# Nanobody contacts on a blue-light-activated protein from Dyella

The target is a blue-light-activated protein from Dyella sp. AD56, and the sequence used may represent a single domain of it. The site includes a helical stretch from E49 to S56, the helical residues A82, Q85 and L86, the strand residues F43 and V45, and the loop residues S57, Q59, A73 and M74. All structures and binding outcomes here come from computation, not experiment.

Target sequence: MNTPGDVVGGSPGQRLTALVVYDDEEVMTAFCDMLEYLGFATFAVNGAEAALNVLSSDQRFDLILTDVRMPGAMGGAALPAAVRQLRPEMMMVVVTGHDSGSLAHLPPDTAKLSKPFMIADLETQIAKLRASSG

Starting nanobody (VHH): QVQLQESGGGLVQSGGSLRLSCAASRNSFNINVNGWYRQAPGNQRELVASIYGGPITIYVDSVKGRFTISRDIAENTVYLQMNSLNPEDTAVYYCKGSRIGRHRVEDYWGKGTQVTVSS

A model of the two together, with the target as the first chain:
């Protein structure tokens, strides 16, 4: 098991970084633990507005993991569109409830994960996103 | 201590306009001012408008087409142009800034400016 800050089997000379956006601290911690197990460094924020603040900075991220059903004036459904506008090449995984068909349209190349999911499911989606980047 | 200052509030008749501004003081290193919120008596504070990365603007539905947010990056100042005001816009308006810390985003709030719209 990797400790925080360790990089195992990652890209040559650099560690991928992930932004985790969720409104429940226990769920957010679980998502960060999953991503760290997969070799990512993580930065977690509570809510879509905090995510946009970070993404408007020069801080680098390779992946965002977010839930589209977060409360707030913007709501989680609007965040994916804003992310694609601010960071056109960032990998995006959206976590949804069991019926994601009723959600707002998501940007192209957005991976979806239905709750509940396993680490292997998350890894598979990330691998697909990396294979499709040009 | 408090490093955000709103101005431009006041009393205006329905259909009128106001322009709010909010500046961070020179000593507010790493605080980016980017949003306006409002709170009417008995209600929770709500987002009115925010601006991110230049082209990204977010408005609550009730103000779309009437309010415009803009930012002067050099002065670290955010503006809210409020047109076609109606009594439901009456509230204390707060600006919000954020500092990106090592592990979290930290929010800072102005003291607020009253906007009152009479019918």
């Amino acid at each position: 098991m990797n400790t925080p800050g360790d990089v195992v089997g990652g890209s040559p000379g650099q560690r991928l970084t992930a932004l985790v956006v969720y409104d429940d601290e226990e769920v957010m911690t679980a998502f960060c633990d999953m991503l760290e197990y997969l070799g990512f460094a993580t930065f977690a924020v509570n809510g879509a507005e905090a995510a946009l603040n970070v993404l408007s900075s020069d801080q680098r991220f390779d992946l965002i993991l977010t839930d589209v059903r977060m409360p707030g004036a913007m709501g989680g459904a609007a965040l994916p569109a804003a992310v694609r506008q601010l960071r056109p090449e960032m990998m995006m995984v959206v976590v949804t409830g069991h019926d994601s068909g009723s959600l707002a349209h998501l940007p192209p190349d957005t991976a979806k994960l239905s709750k509940p999911f396993m680490i292997a499911d998350l890894e598979t989606q990330i691998a697909k996103l990396r294979a499709s980047s040009g | 201590q408090v490093q955000l200052q709103e101005s431009g509030g006041g009393l205006v008749q329905s259909g009128g306009s106001l322009r709010l501004s909010c500046a961070a003081s020179r000593n507010s290193f790493n605080i980016n001012v980017n949003g306006w919120y409002r709170q009417a008596p008995g209600n929770q504070r709500e987002l009115v408008a925010s601006i991110y990365g230049g082209p990204i603007t977010i408005y609550v539905d009730s103000v779309k087409g009437r309010f415009t947010i803009s930012r002067d990056i050099a002065e670290n100042t955010v503006y809210l142009q409020m047109n076609s005001l109606n009594p439901e816009d009456t509230a204390v308006y707060y600006c919000k800034g954020s500092r990106i810390g090592r592990h979290r985003v930290e929010d800072y709030w102005g003291k607020g400016t009253q906007v009152t719209v009479s019918s």

Numbering runs sequentially along each chain, not by an antibody scheme. Changes are always in the binder. Each design is built from and compared with the reference, the best design up to that point.

## CDR2 and CDR3 side chains

Design 1 carries Y52F/I56L/I100V. In the starting binder, Y52 rests on target L52 and N53, I56 on target A82, Q85 and L86, and I100 on target F43 and V54. Predicted affinity is higher, and this design becomes the reference. F52 and L56 keep the same partners, while the smaller V100 lies against target V54 and S57. Binder Y37 also gains a hydrogen bond to target E49. The changes may refine the fit of largely nonpolar surfaces, but their contributions cannot be separated.

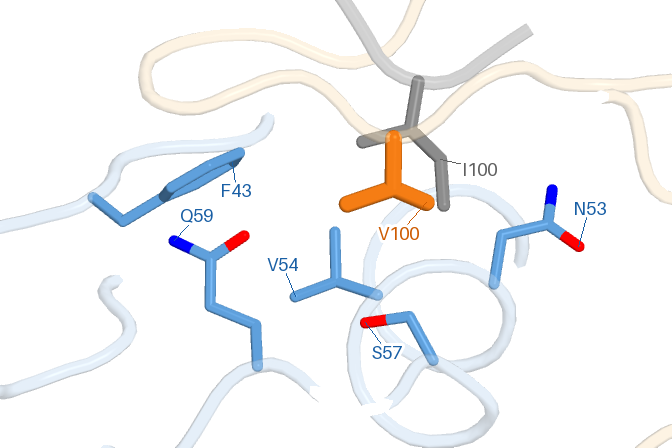
I100V is shown near target F43, N53, V54, S57 and Q59, with the old side chain in gray, the new one in orange and target residues in blue. The close-ups each come from a single predicted structure, whose polar contacts are dashed; the text goes by what most predictions agree on, which may be fewer bonds.

Design 2 makes H103I in CDR3, where the histidine only grazes target F43. Predicted binding is weaker, and the change is dropped. The variant has no reliable modelled pose. So slight a contact does not explain the loss, though a branched, nonpolar residue might disturb the loop's shape.

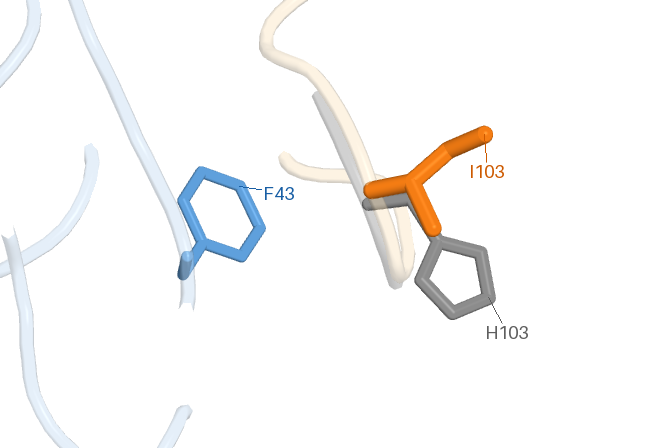
H103I is shown beside target F43.

## CDR2 against the target helix

Design 3 makes F52L, replacing the ring that lies on target L52 and N53. By the model, it is far less likely to bind, so F52 stays. No dependable pose emerges. Leucine is also hydrophobic, which suggests that the position needs the breadth or flat face of a ring.

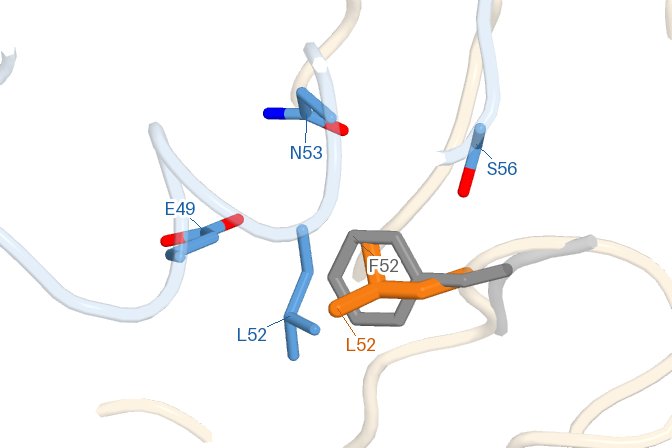
F52L is laid onto the earlier design's pose, near target E49, L52, N53 and S56.

Design 4 combines F52T/V105E, changing the same ring and a CDR3 valine that contacts target F43. Predicted affinity is much lower, and neither change is kept. The model cannot place this binder with confidence. Threonine offers little of the ring's surface and glutamate brings charge to a nonpolar contact, so either could be responsible.

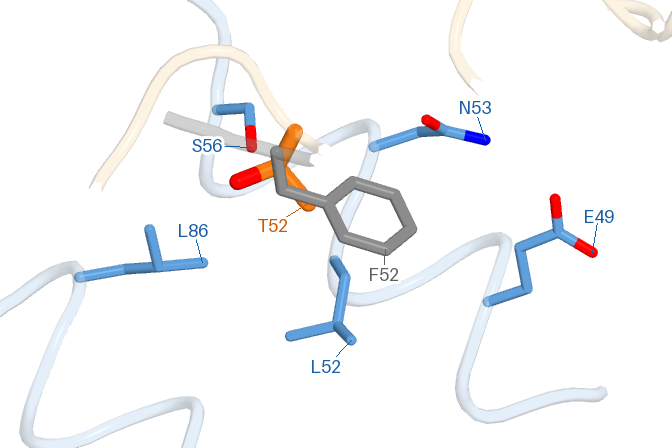
F52T is laid onto the earlier design's pose, with target E49, L52, N53, S56 and L86.

In design 5, F52K puts a flexible, positively charged chain in place of the ring on target L52 and N53. Predicted binding is far weaker, and the reference stands. The pose is again uncertain. Although target E49 is nearby, any attraction to it apparently fails to make up for the lost aromatic packing.

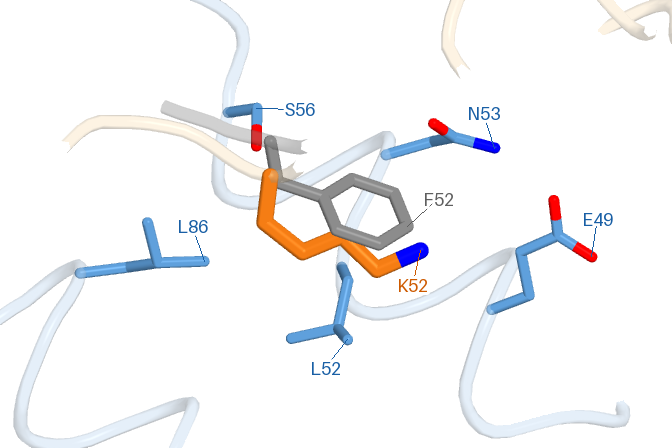
F52K is laid onto the earlier design's pose, among target E49, L52, N53, S56 and L86.

Design 6 carries S50A/G53A. Binder S50 brushes target E49, and G53 forms a backbone hydrogen bond to target S56. This design is more likely to bind, by the model, and both changes enter the reference. Binder A50 has no persistent target contact, while A53 keeps the hydrogen bond and adds packing against target S56. Its methyl group may fill a small gap and steady the loop, although neither change is tested alone.

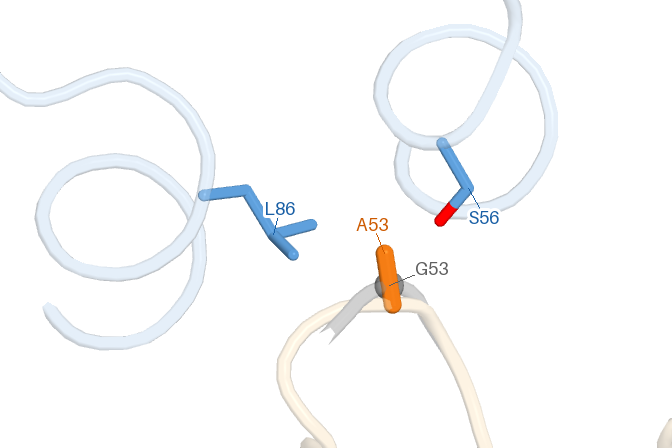
G53A is shown with target S56 and L86.

Design 7 makes L56I, restoring the starting residue. In the reference, the leucine touches target L52, A82, Q85 and L86. Predicted affinity is higher, and the isoleucine is carried forward. It retains target A82, Q85 and L86 but leaves target L52, while binder F52 gains contact with target E49. Branching closer to the backbone may suit this patch and let the neighboring ring settle. This also hints that I56L was not the source of the gain in design 1.

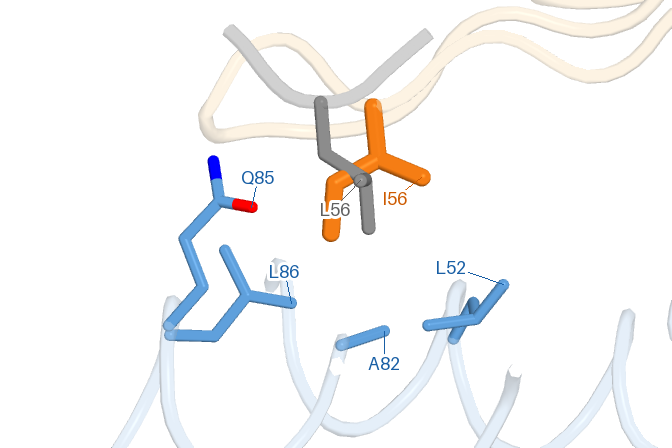
L56I is shown against target L52, A82, Q85 and L86.

## CDR3 and the surroundings of target N53

Design 8 makes V105Q at the valine that rests on target F43. Predicted binding is much weaker, so the valine remains. The glutamine lies against target A50 and N53 instead. Binder L47 gains contact with target A73, and V100 loses contact with target N53. A longer, polar side chain probably gives up useful hydrophobic packing and shifts the loop.

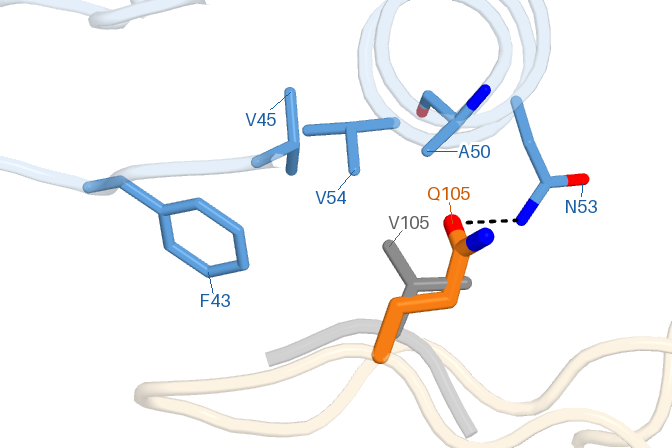
V105Q is shown with target F43, V45, A50, N53 and V54.

Design 9 combines F52I/S98T/R102Y. Binder F52 covers target E49, L52 and N53, S98 hydrogen-bonds to target N53, and R102 lightly touches target F43 and Q59. The model rates it far less likely to bind, and all three changes are discarded. No trustworthy pose is found. Loss of the ring would fit the earlier results at position 52, but the other changes may contribute.

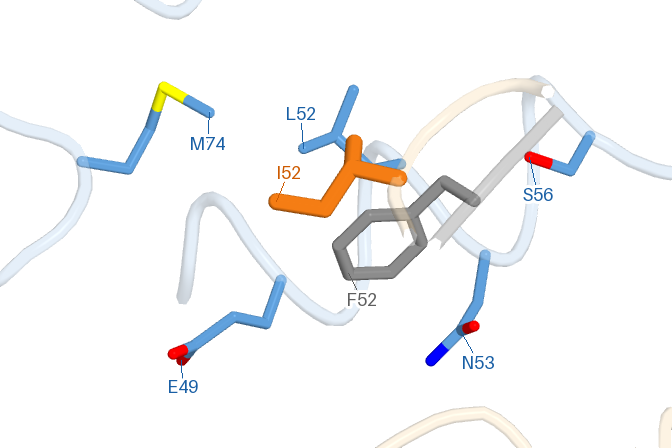
F52I is laid onto the earlier design's pose, near target E49, L52, N53, S56 and M74.

Design 10 makes S98N, replacing the serine that hydrogen-bonds to target N53. Predicted binding is stronger, making this the new reference. N98 preserves the hydrogen bond and also packs against target N53. The larger amide, which can both donate and accept hydrogen bonds, probably fills the space more fully while remaining a suitable polar partner.

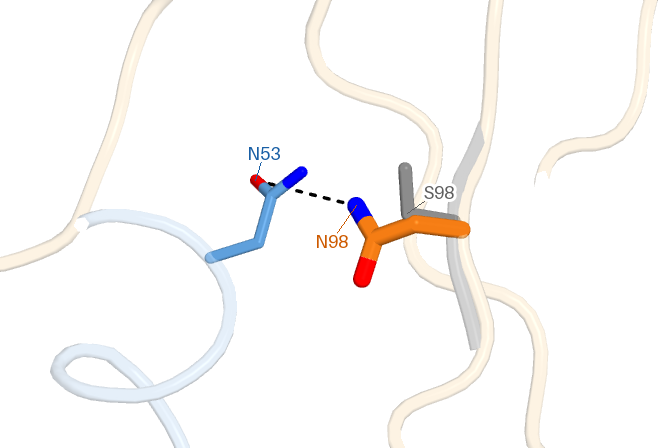
S98N is shown beside target N53.

Design 11 repeats V105Q, now alongside N98, with the reference valine still on target F43. Predicted affinity is lower, and the change is not adopted. Q105 packs on target A50 and N53 and forms hydrogen bonds to target N53 and the backbone of target A50. These bonds apparently do not repay the loss of the valine's nonpolar contact and the cost of removing water from an amide.

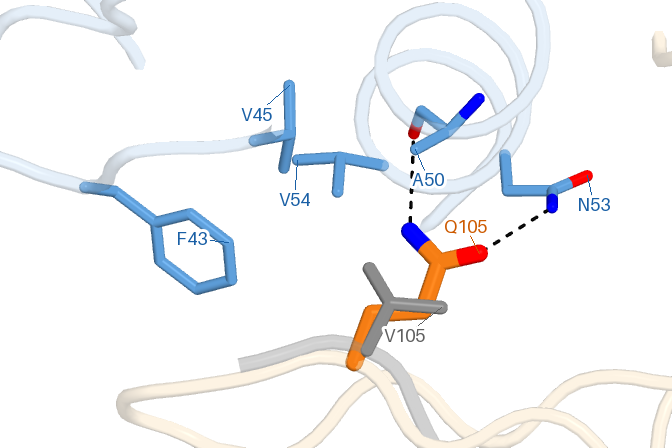
V105Q is shown among target F43, V45, A50, N53 and V54.

Design 12 carries I56L/V105Q/E106Y. Binder I56 lies on target A82, Q85 and L86, V105 lies on target F43, and E106 has no lasting target contact. By the model, binding is less likely, leaving the reference unchanged. L56 touches target L52 and A82 but not Q85 or L86. Q105 repeats its contacts from design 11 and also reaches target V54, Y106 makes no steady contact, and binder Y37 packs on target E49. The result agrees with the earlier comparisons at positions 56 and 105, and leaves the effect of E106Y unresolved.

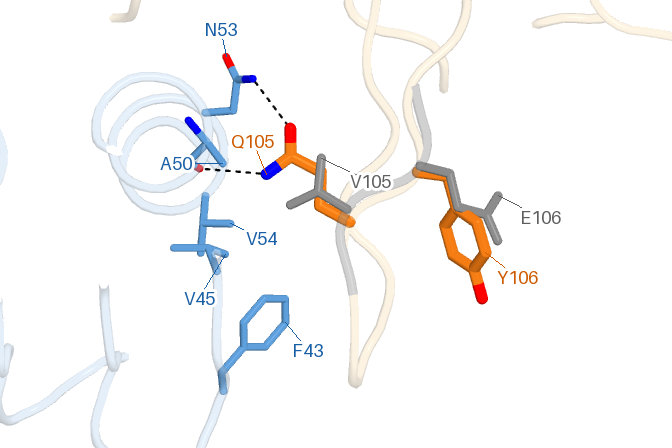
V105Q and E106Y are shown with target F43, V45, A50, N53 and V54.

## Positions in and around the contact surface

Design 13 makes T57P at a CDR2 residue with no sustained target contact. Predicted affinity is far lower, and the threonine is retained. The model gives no reliable pose, and direct contacts do not explain the result. Proline restricts the backbone and removes its amide hydrogen, which could distort the segment holding binder I56.

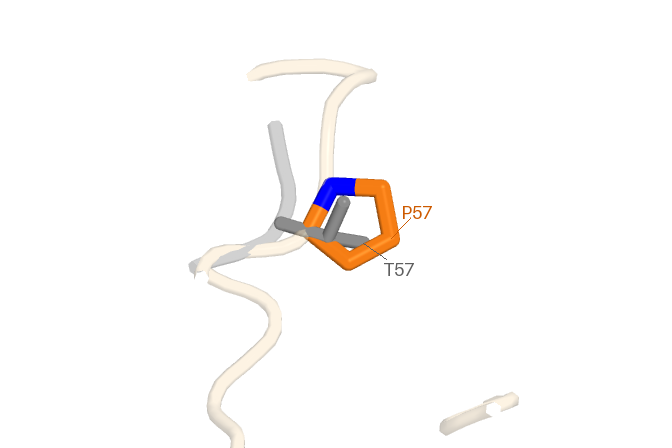
T57P is laid onto the earlier design's pose, with no target residue close enough to be drawn.

Design 14 makes V33T in CDR1, where the valine likewise has no steady contact with the target. Predicted binding is essentially unchanged, and the reference keeps V33. The threonine forms no lasting contact either. Its similar size and branching probably preserve the local structure.

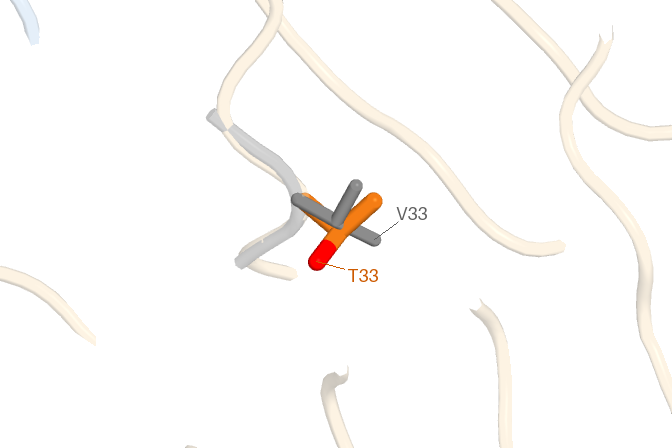
V33T is shown with no target residue near enough to be drawn.

Design 15 combines A50N/K96R/V105G. Binder A50 and K96 make no persistent target contacts, whereas V105 rests on target F43. Predicted binding is much weaker, and the changes are set aside. The binder cannot be confidently placed. Glycine removes the valine's packing surface and may loosen CDR3, but the larger residues at positions 50 and 96 could also interfere.

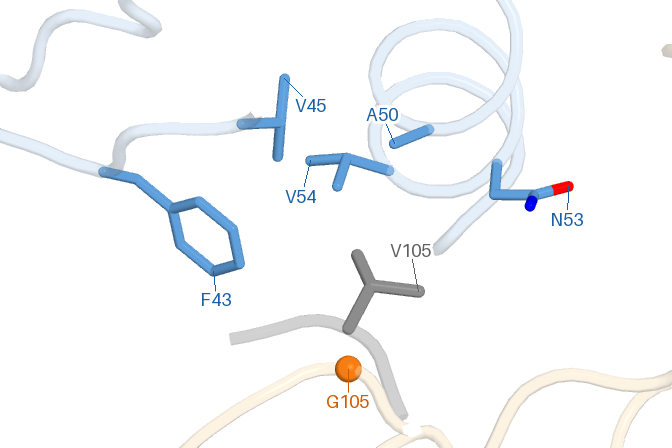
V105G is laid onto the earlier design's pose, near target F43, V45, A50, N53 and V54.

Design 16 pairs N34M/V105Q. Binder N34 hydrogen-bonds to target N53, and V105 contacts target F43. It is far less likely to bind, by the model, and neither change is carried forward. No convincing pose results. The drop is larger than with V105Q alone on the same reference, suggesting an added cost from methionine, which cannot reproduce the amide's hydrogen bond.

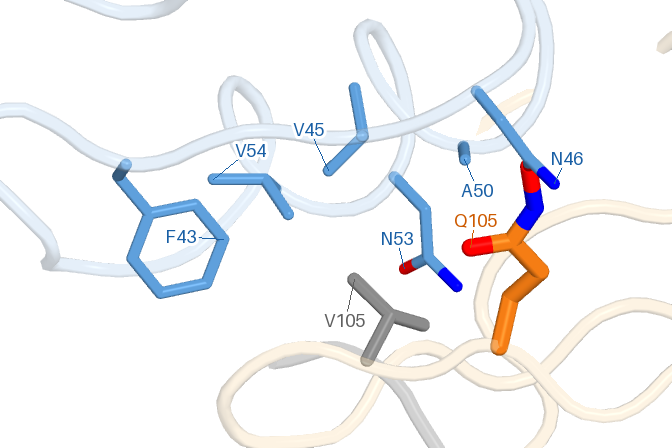
V105Q is shown with target F43, V45, N46, A50, N53 and V54.

## The complete interface

The best overall is design 10, which differs from the start by S50A/Y52F/G53A/S98N/I100V. Its predicted affinity is much higher than that of the starting nanobody, and its modelled interface is moderately confident.

Final sequence: QVQLQESGGGLVQSGGSLRLSCAASRNSFNINVNGWYRQAPGNQRELVAAIFAGPITIYVDSVKGRFTISRDIAENTVYLQMNSLNPEDTAVYYCKGNRVGRHRVEDYWGKGTQVTVSS

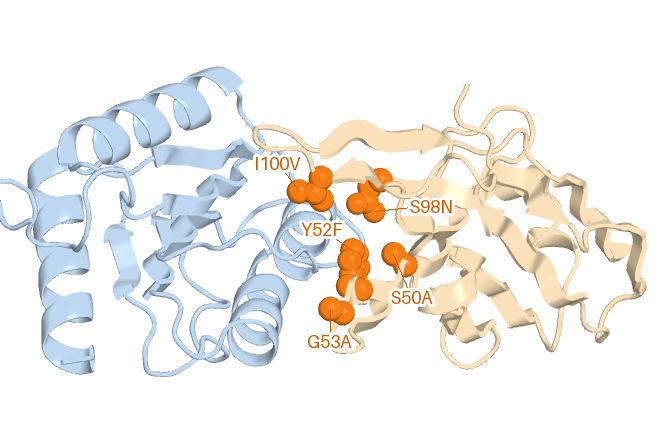
The whole final complex shows the target in pale blue and the binder in pale orange, with side chains that differ from the start as orange spheres.

The predictions favor a binder that surrounds target N53 with both polar and aromatic partners. Asparagines at binder positions 34 and 98 supply hydrogen bonds, while a ring at 52, phenylalanine in the best design, covers target E49, L52 and N53. Beside it, a small alanine at binder position 53 packs on target S56 and keeps a backbone hydrogen bond to it.

Around this center, the model prefers compact, branched, nonpolar side chains. Binder I56 meets target A82, Q85 and L86, V100 meets target V54 and S57, and V105 meets target F43. The backbone of binder R102 adds a hydrogen bond to target Q59. Support for the binder's A50, A53 and V100 comes only from combined changes.

The predictions argue against non-aromatic residues at binder position 52, proline at 57, isoleucine at 103 and, less directly, methionine at 34. They also disfavor trading V105 for glutamine, even when that adds hydrogen bonds.